# Designing a minibinder against ABHD10

The target was the mitochondrial palmitoyl-protein thioesterase ABHD10, from Alphaproteobacteria.

Target sequence: MADYLTTDTGRKLAYHKTDGTGPGIVFLGGFMSDMSGTKAVWLEDWARSQGRAFLRFDYSGHGESSGAFTDGCIGDWAADAMAAVSALTEGPQVLVGSSMGGWIALLLARAMPQRVHALVGIAAAPDFTEDSMWPGLTDAQRTEILEKGQTTLLNDYDAPYTLTRRLFEDGRDQLVLRSPLPLPFPVRLLQGTKDDAVATSVPLRLMEHADCPDLRLELVKDEDHRFSSPRCLNLIARAIEEVS

Starting 70-residue minibinder: MWKALGEMPGRELAELERRYYPGHVMYHKRWADVPGKEEIQLVVEFWLDGKLYARFEFSQEELEEMERAR

Backbone model:
């Protein structure tokens, strides 16, 4: 049974919190994902076994949190993450961000660097709305977003999903790869070589761009975007241990 | 920085990456004191399966020069 945090703006965020020693760990999930996914649950169990404080939660419009997905944007979900970290954790945290959650982690690091002990990015996707999603749409889809406010995409594996004009317009305000990006803490980036959602050029660009005293990028053969095989999960845990 | 690091003969670097890329590749960038250098260096390393394959060390002056050459 999830607990709930009501933010200052009235959003209700579902979360699971494990008490323990610091630095605590915060899992930041991906686009259209929820906190019941394999990585989040496995890491909670692992953190509990280590006696570590751990937080997982759903952004507004995701999972068991309030709101509709189509009302949200990167800025809203970053604000949700800031609210969760501020209210539910103490001191600097190890932020563990998967896909979009990696971008959200970078936004947190920019806004509240004193609350970040280290950052672990798993198939991290900074700037993806502008750099990959918008260019990957057809002309008809982009026109539909601009003229009708949204477009609906079909996905062979999941239910159709809707992309809104607000998502893309706000996303342009949240870019982290076009201006100085100080990350004054250790950073670990993990990526599979068969990831077809995030190209390996993305973490390489992030590594070159960031002003970071200690940054590692690991490319793991044959792993995909989920990055959730037993090997992958152990690599995530090792990365957290190295920076704790 | 990647262009400067690619001044190793490009065919050799590409061959190393092609030959070993399917394995576990680690890139590590850090600021560090380096023996024999008075100023802190940006150290960039490439590792394949736990074995160091290349290491570069850049002073702040060298990094500024590379930036001007872009």
């Amino acid at each position: 049974m999830a607990d709930y945090l009501t933010t200052d703006t009235g959003r209700k965020l579902a979360y699971h919190k494990t008490d323990g020693t610091g630095p605590g760990i915060v899992f930041l999930g991906g686009f259209m994902s929820d906190m019941s996914g394999t990585k989040a649950v496995w890491l909670e169990d692992w953190a509990r076994s280590q006696g570590r404080a751990f937080l997982r939660f759903d952004y507004s419009g995701h999972g068991e949190s309030s709101g509709a997905f189509t009302d949200g944007c990167i800025g809203d979900w970053a604000a949700d993450a800031m609210a969760a970290v501020s209210a539910l954790t103490e001191g600097p945290q190890v932020l563990v961000g998967s896909s979009m959650g990696g971008w959200i982690a970078l936004l947190l690091a920019r806004a509240m660097p004193q609350r970040v002990h280290a950052l672990v990015g798993i198939a991290a996707a900074p700037d993806f709305t502008e750099d990959s999603m918008w260019p990957g749409l057809t002309d008809a889809q982009r026109t539909e977003i601009l003229e009708k406010g949204q477009t609906t995409l079909l996905n062979d594996y999941d239910a159709p999903y809707t992309l809104t004009r607000r998502l893309f317009e706000d996303g342009r305000d949240q870019l982290v790869l076009r201006s100085p990006l100080p990350l004054p803490f250790p950073v670990r980036l993990l990526q599979g070589t068969k990831d077809d959602a995030v190209a390996t050029s993305v973490p390489l660009r992030l590594m070159e761009h960031a002003d970071c005293p200690d940054l590692r990028l690991e490319l793991v053969k044959d792993e995909d975007h989920r990055f959730s095989s037993p090997r992958c999960l152990n690599l995530i845990a090792r990365a957290i241990e190295e920076v704790s | 920085m990647w262009k400067a690091l690619g001044e190793m003969p490009g065919r050799e670097l590409a061959e190393l990456e092609r030959r070993y890329y399917p394995g576990h590749v680690m890139y590590h960038k850090r600021w560090a004191d380096v023996p024999g250098k008075e100023e802190i260096q940006l150290v960039v390393e490439f590792w394949l399966d736990g074995k160091l394959y290349a290491r570069f060390e850049f002073s702040q002056e060298e990094l500024e020069e590379m930036e001007r050459a872009r």

All structures and binding effects here were computed, and none has been tested in the lab.

Mutant 1. Y21E replaced a binder loop tyrosine that rested against the target's Thr193. Swapped into the starting design, it was predicted to impair binding severely. No reliable binding pose emerged, so the cause is uncertain, though a charged glutamate may have been a poor stand-in for the ring.

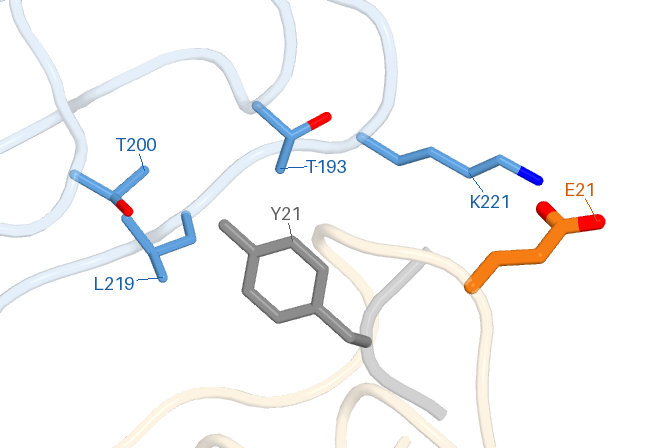
Y21E overlaid on the starting pose, with the old side chain gray, the new one orange, and target residues Thr193, Thr200, Leu219 and Lys221 blue. Dashes in these pictures mark polar contacts in a single prediction; the text follows the consensus of the predictions, so the two can differ.

Mutant 2. Y21S changed the same tyrosine, while K29H replaced a lysine in the binder's first strand that lay against target Met207 and hydrogen-bonded to the backbones of Met207 and Ala210. Carrying both, the modeled complex appeared far less stable than the starting one. The binder could not be placed with confidence. Histidine may lack the reach for lysine's hydrogen bonds, but either substitution could have been responsible.

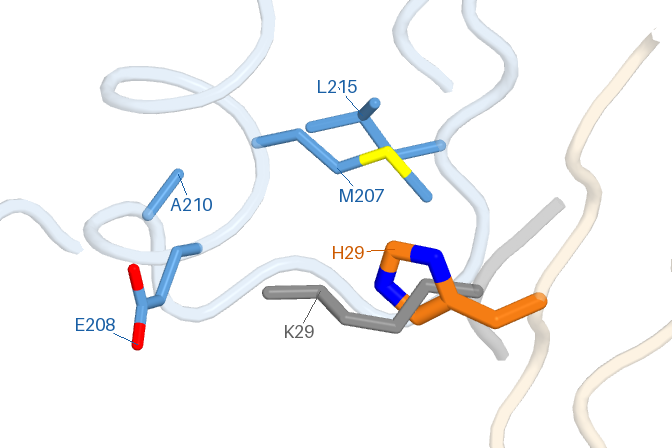
K29H overlaid on the starting pose, near target Met207, Glu208, Ala210 and Leu215.

Mutant 3. Y21L and K29S again replaced the ring beside target Thr193 and the lysine reaching Met207 and Ala210. Against the starting design, the pair lost heavily on predicted binding. There was no dependable pose to inspect. Leucine kept position 21 hydrophobic, but that was apparently not enough with a short serine at 29.

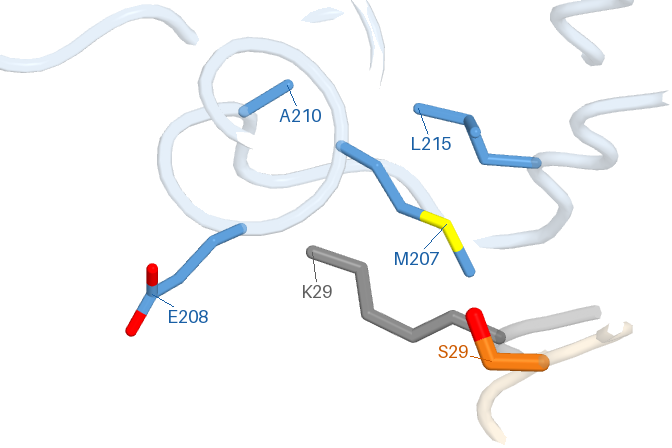
K29S on the starting pose, with target Met207, Glu208, Ala210 and Leu215.

Mutant 4. V25I altered a strand valine whose backbone paired with target Leu219, and H28A removed a histidine that hydrogen-bonded to target Asp214 and leaned on Arg216. This set fell far short of the starting design in the predictions, leaving its placement unresolved. Losing the histidine's contacts is a doubtful explanation by itself, since neither substitution was tried alone.

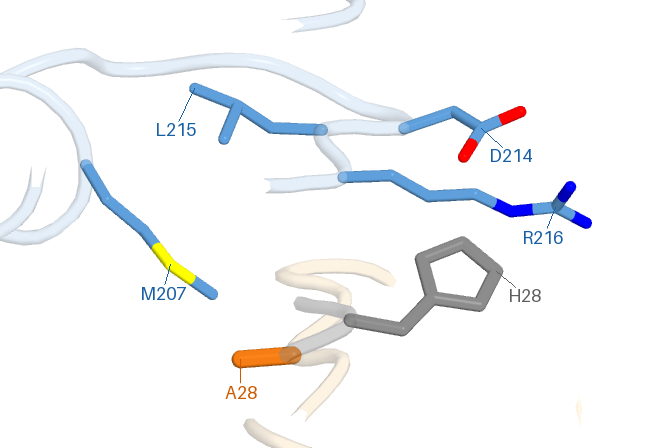
H28A on the starting pose, beside target Asp214, Leu215 and Arg216.

Mutant 5. P9I replaced a proline in the binder's first helix that had no consistent contact with the target. The variant was predicted to bind much less strongly. It had no trustworthy pose, and the contacts do not explain the loss.

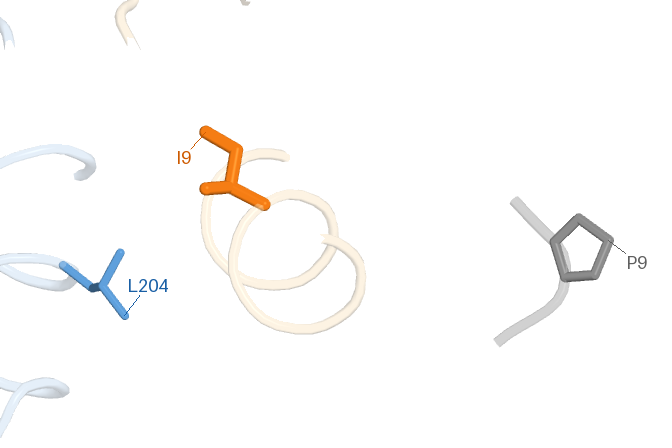
P9I overlaid on the starting pose, near target Leu204.

Mutant 6. Y21Q removed the ring next to target Thr193, and M26Y replaced a strand methionine lying across target Arg216 and Glu218. As a result, computed affinity dropped sharply. No clear pose was found. A rigid tyrosine might fit poorly at 26, although its effect could not be separated from the loop substitution.

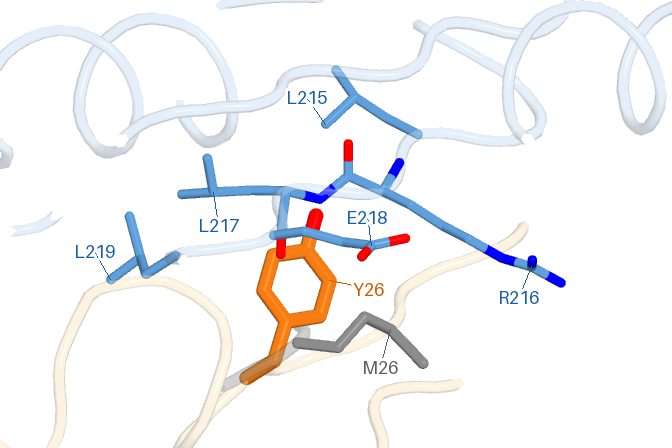
M26Y on the starting pose, opposite target residues Leu215 through Leu219.

Mutant 7. H28W alone replaced the histidine touching target Asp214 and Arg216. Introduced into the starting design, it was expected to weaken binding greatly. The binder's position was uncertain, but tryptophan's double ring may have been too bulky for this spot.

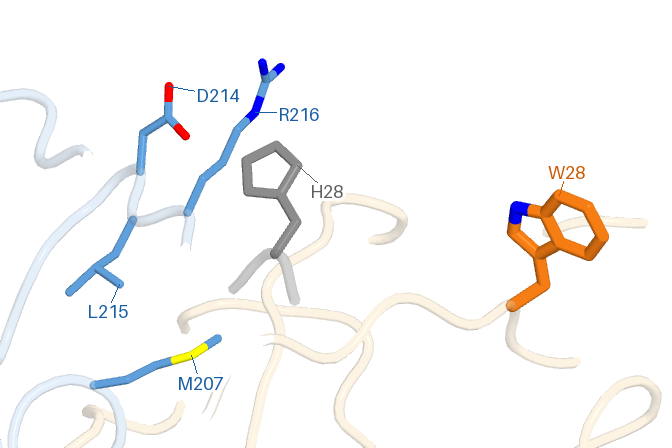
H28W on the starting pose, with target Met207, Asp214, Leu215 and Arg216.

Mutant 8. G10A changed a helix glycine with no steady target contact. Y27I changed a strand tyrosine nestled among target Leu204, Met207, Leu217 and Leu219. With both, the modeled complex appeared more stable than the starting one, and this mutant became the current lead. Ile27 kept the backbone pairing with Leu217 but packed only against Met207, while Ala10 still made no lasting contact. Alanine favors helices and isoleucine favors strands, so either may have steadied the binder's fold.

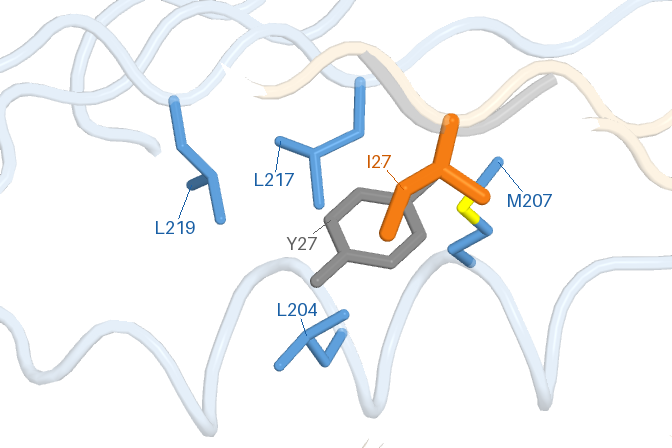
Y27I among target Leu204, Met207, Leu217 and Leu219.

Mutant 9. Y21Q replaced the loop tyrosine, which now touched target Thr193 and Leu219. Against the current lead, it won by a wide margin on predicted binding and was carried forward. Gln21 only grazed target Lys221. Elsewhere, binder Trp2 and Lys3 gained contacts with target Asp211 and His209, respectively, and binder Lys29 lost its hydrogen bond to Ala210. Removing the ring may have let the binder settle differently. Every earlier mutant lacking Tyr21 had fared badly, including one with glutamine, so the benefit may depend on the surrounding sequence.

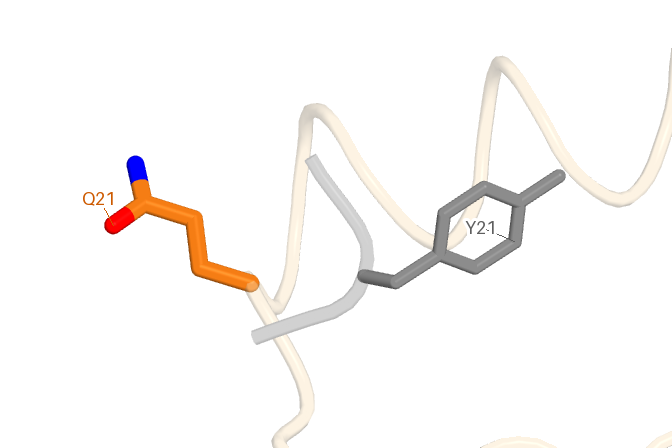
Y21Q, with the previous binder overlaid on the new pose.

Mutant 10. W2V shrank the tryptophan resting on target Asp211, and A10M lengthened an alanine that just brushed target Leu204. In the predictions, the pair underperformed the current lead. Met10 packed against Leu204, but Val2 only skimmed target Glu208, His209 and Ala210. Binder Lys29 gained packing on Met207, while binder His24, Arg30 and Trp31 lost theirs on target Leu235, Asp214 and Pro213. Those losses may have outweighed the gains.

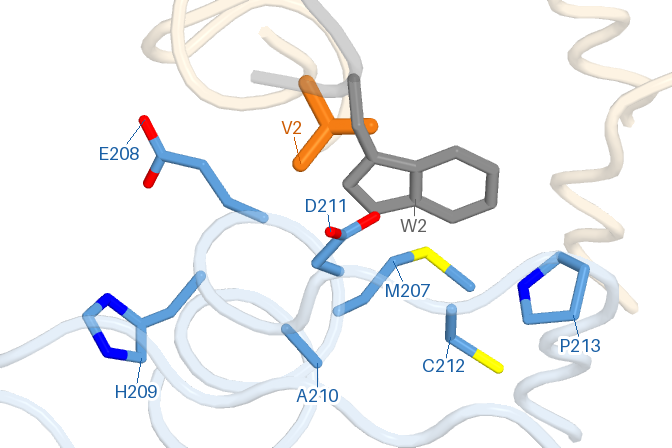
W2V beside the target stretch from Met207 to Pro213.

Mutant 11. P9I replaced the helix proline, now lightly touching target Met207, and M26I replaced the methionine across target Arg216 and Glu218. The variant was predicted to bind more strongly and became the current lead. Ile26 kept both contacts, and Ile9 brushed target Leu204 and Met207. Binder Lys29 gained packing on Met207, although binder Trp2, Lys3 and His24 lost contacts with target Asp211, His209 and Leu235. Isoleucine's strand preference may have helped at 26, but neither substitution was isolated in this background.

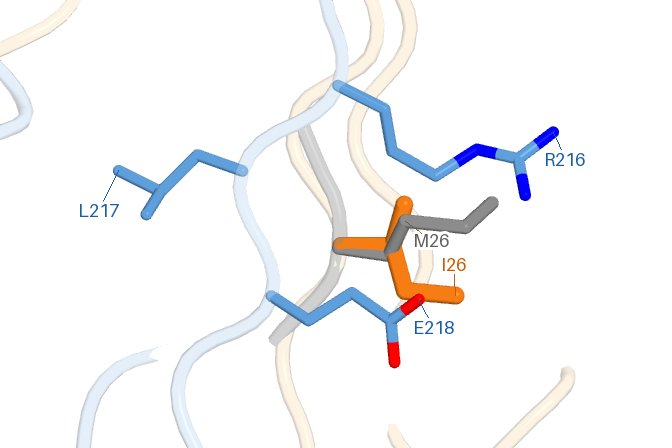
M26I opposite target Arg216, Leu217 and Glu218.

Mutant 12. Q21G removed the glutamine grazing target Lys221, and H28R replaced the histidine at target Asp214 and Arg216. Predicted affinity fell steeply as a result, and no convincing pose remained. Glycine may have loosened the loop, or arginine may have sat poorly beside the positively charged Arg216.

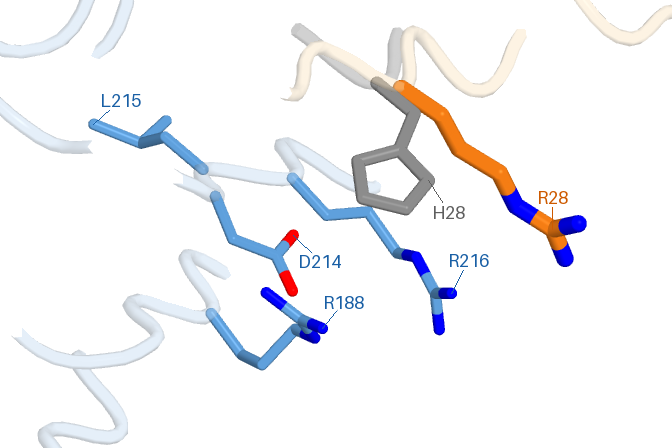
H28R overlaid on the current lead's pose, near target Arg188, Asp214 and Arg216.

Mutant 13. H24S replaced a strand histidine that hydrogen-bonded to and lay against target Glu218, while H28Y replaced the one at Asp214 and Arg216. Swapped into the current lead, they left predicted binding about the same and were not kept. Both hydrogen bonds survived, and Tyr28 spread across target Asp214, Leu215 and Arg216. Binder Trp31 gained packing on Pro213 as Arg30 lost it on Asp214, suggesting a roughly even trade.

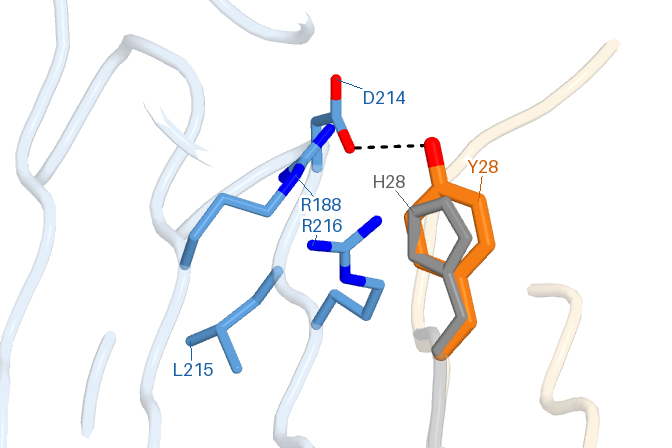
H28Y with target Arg188, Asp214, Leu215 and Arg216.

Mutant 14. V25K changed the valine paired with target Leu219, and I26W enlarged the isoleucine on target Arg216 and Glu218. Carrying these, the modeled complex appeared far less stable than the current lead. The local contacts persisted, and binder His24 gained others with target Val220 and Leu235, but binder Gly23 lost its backbone hydrogen bond to target Lys221. Giving up two strand-favoring residues for larger ones may have disturbed that end of the pairing.

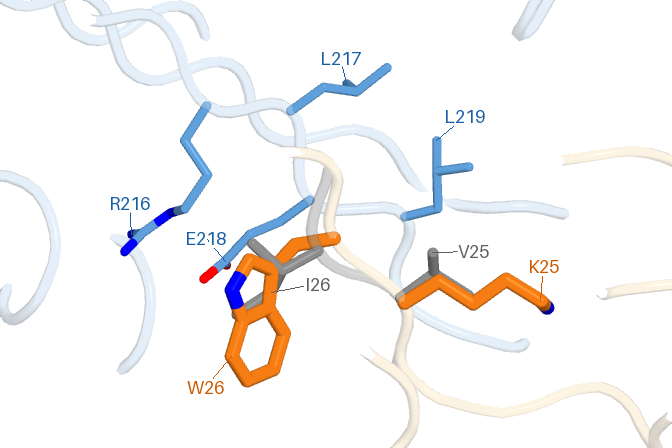
I26W and V25K opposite target Arg216, Leu217, Glu218 and Leu219.

Mutant 15. K3E reversed the charge of a helix lysine that barely reached target Glu208, and H28K replaced the histidine at Asp214 and Arg216. The pair roughly tied with the current lead on computed binding and was not adopted. The Asp214 hydrogen bond disappeared, and each new side chain sat near a like charge, Glu3 by Glu208 and Lys28 by Arg216. Flexibility and surrounding water may have softened the repulsion.

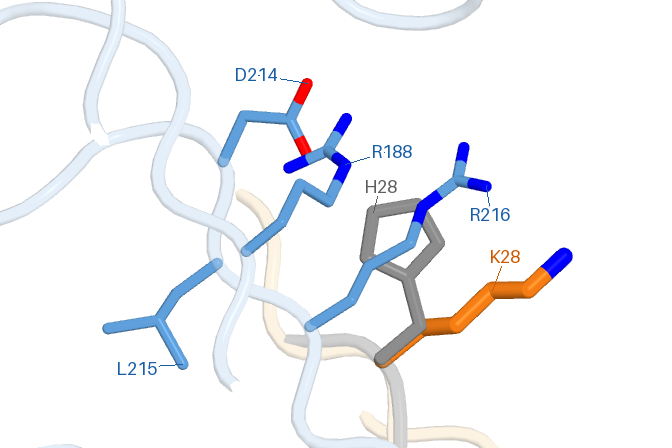
H28K near target Arg188, Asp214, Leu215 and Arg216.

Mutant 16. H28L put a nonpolar residue in place of the histidine that bonded to target Asp214 and leaned on Arg216. Its predicted binding about matched that of the current lead, which stayed in place. Leu28 retained only the packing against Arg216, suggesting that the hydrogen bond was dispensable here.

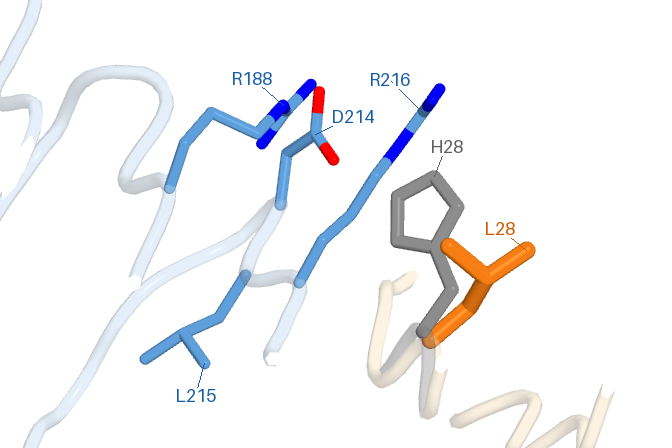
H28L beside target Arg188, Asp214, Leu215 and Arg216.

The best design overall was mutant 11, carrying P9I, G10A, Y21Q, M26I and Y27I. It had a confidently modeled interface and was predicted to bind far better than the start.

Final sequence: MWKALGEMIARELAELERRYQPGHVIIHKRWADVPGKEEIQLVVEFWLDGKLYARFEFSQEELEEMERAR

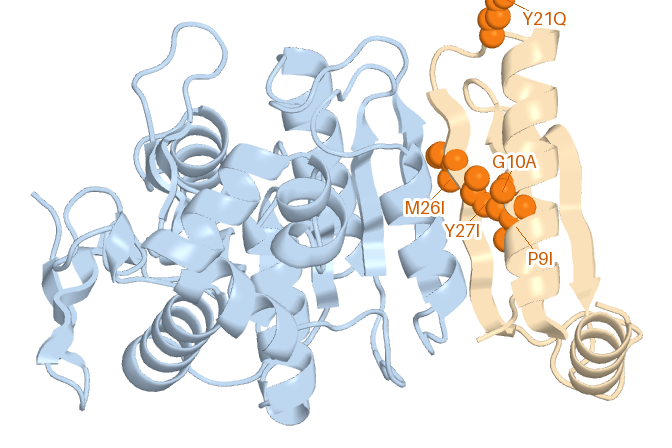
The final complex, with the target pale blue, the binder pale orange, and side chains that differ from the start as orange spheres.

For this target, the predictions favored a binder strand running alongside the target's own. Backbone hydrogen bonds joined binder Gly23, Val25, Ile27, Lys29 and Trp31 to target Lys221, Leu219, Leu217, Leu215 and Pro213, respectively. Compact, branched side chains at binder positions 25 to 27 suited that arrangement, though their individual contributions were not isolated. Binder Leu13 covered the target's hydrophobic Leu204 and Leu219, Ile27 and the long Lys29 met Met207, and Arg30 rested on Asp214.

The models also favored glutamine over tyrosine at binder position 21 once Ala10 and Ile27 were present. Position 24 accepted histidine or serine as a hydrogen-bond partner for target Glu218, and position 28 accepted histidine, tyrosine, lysine or leucine against Arg216. The predictions argued against tryptophan at 28 and, less certainly because the substitutions came in pairs, against aromatic rings at 26, lysine at 25, shorter residues at 29, alanine or arginine at 28, and glycine at 21.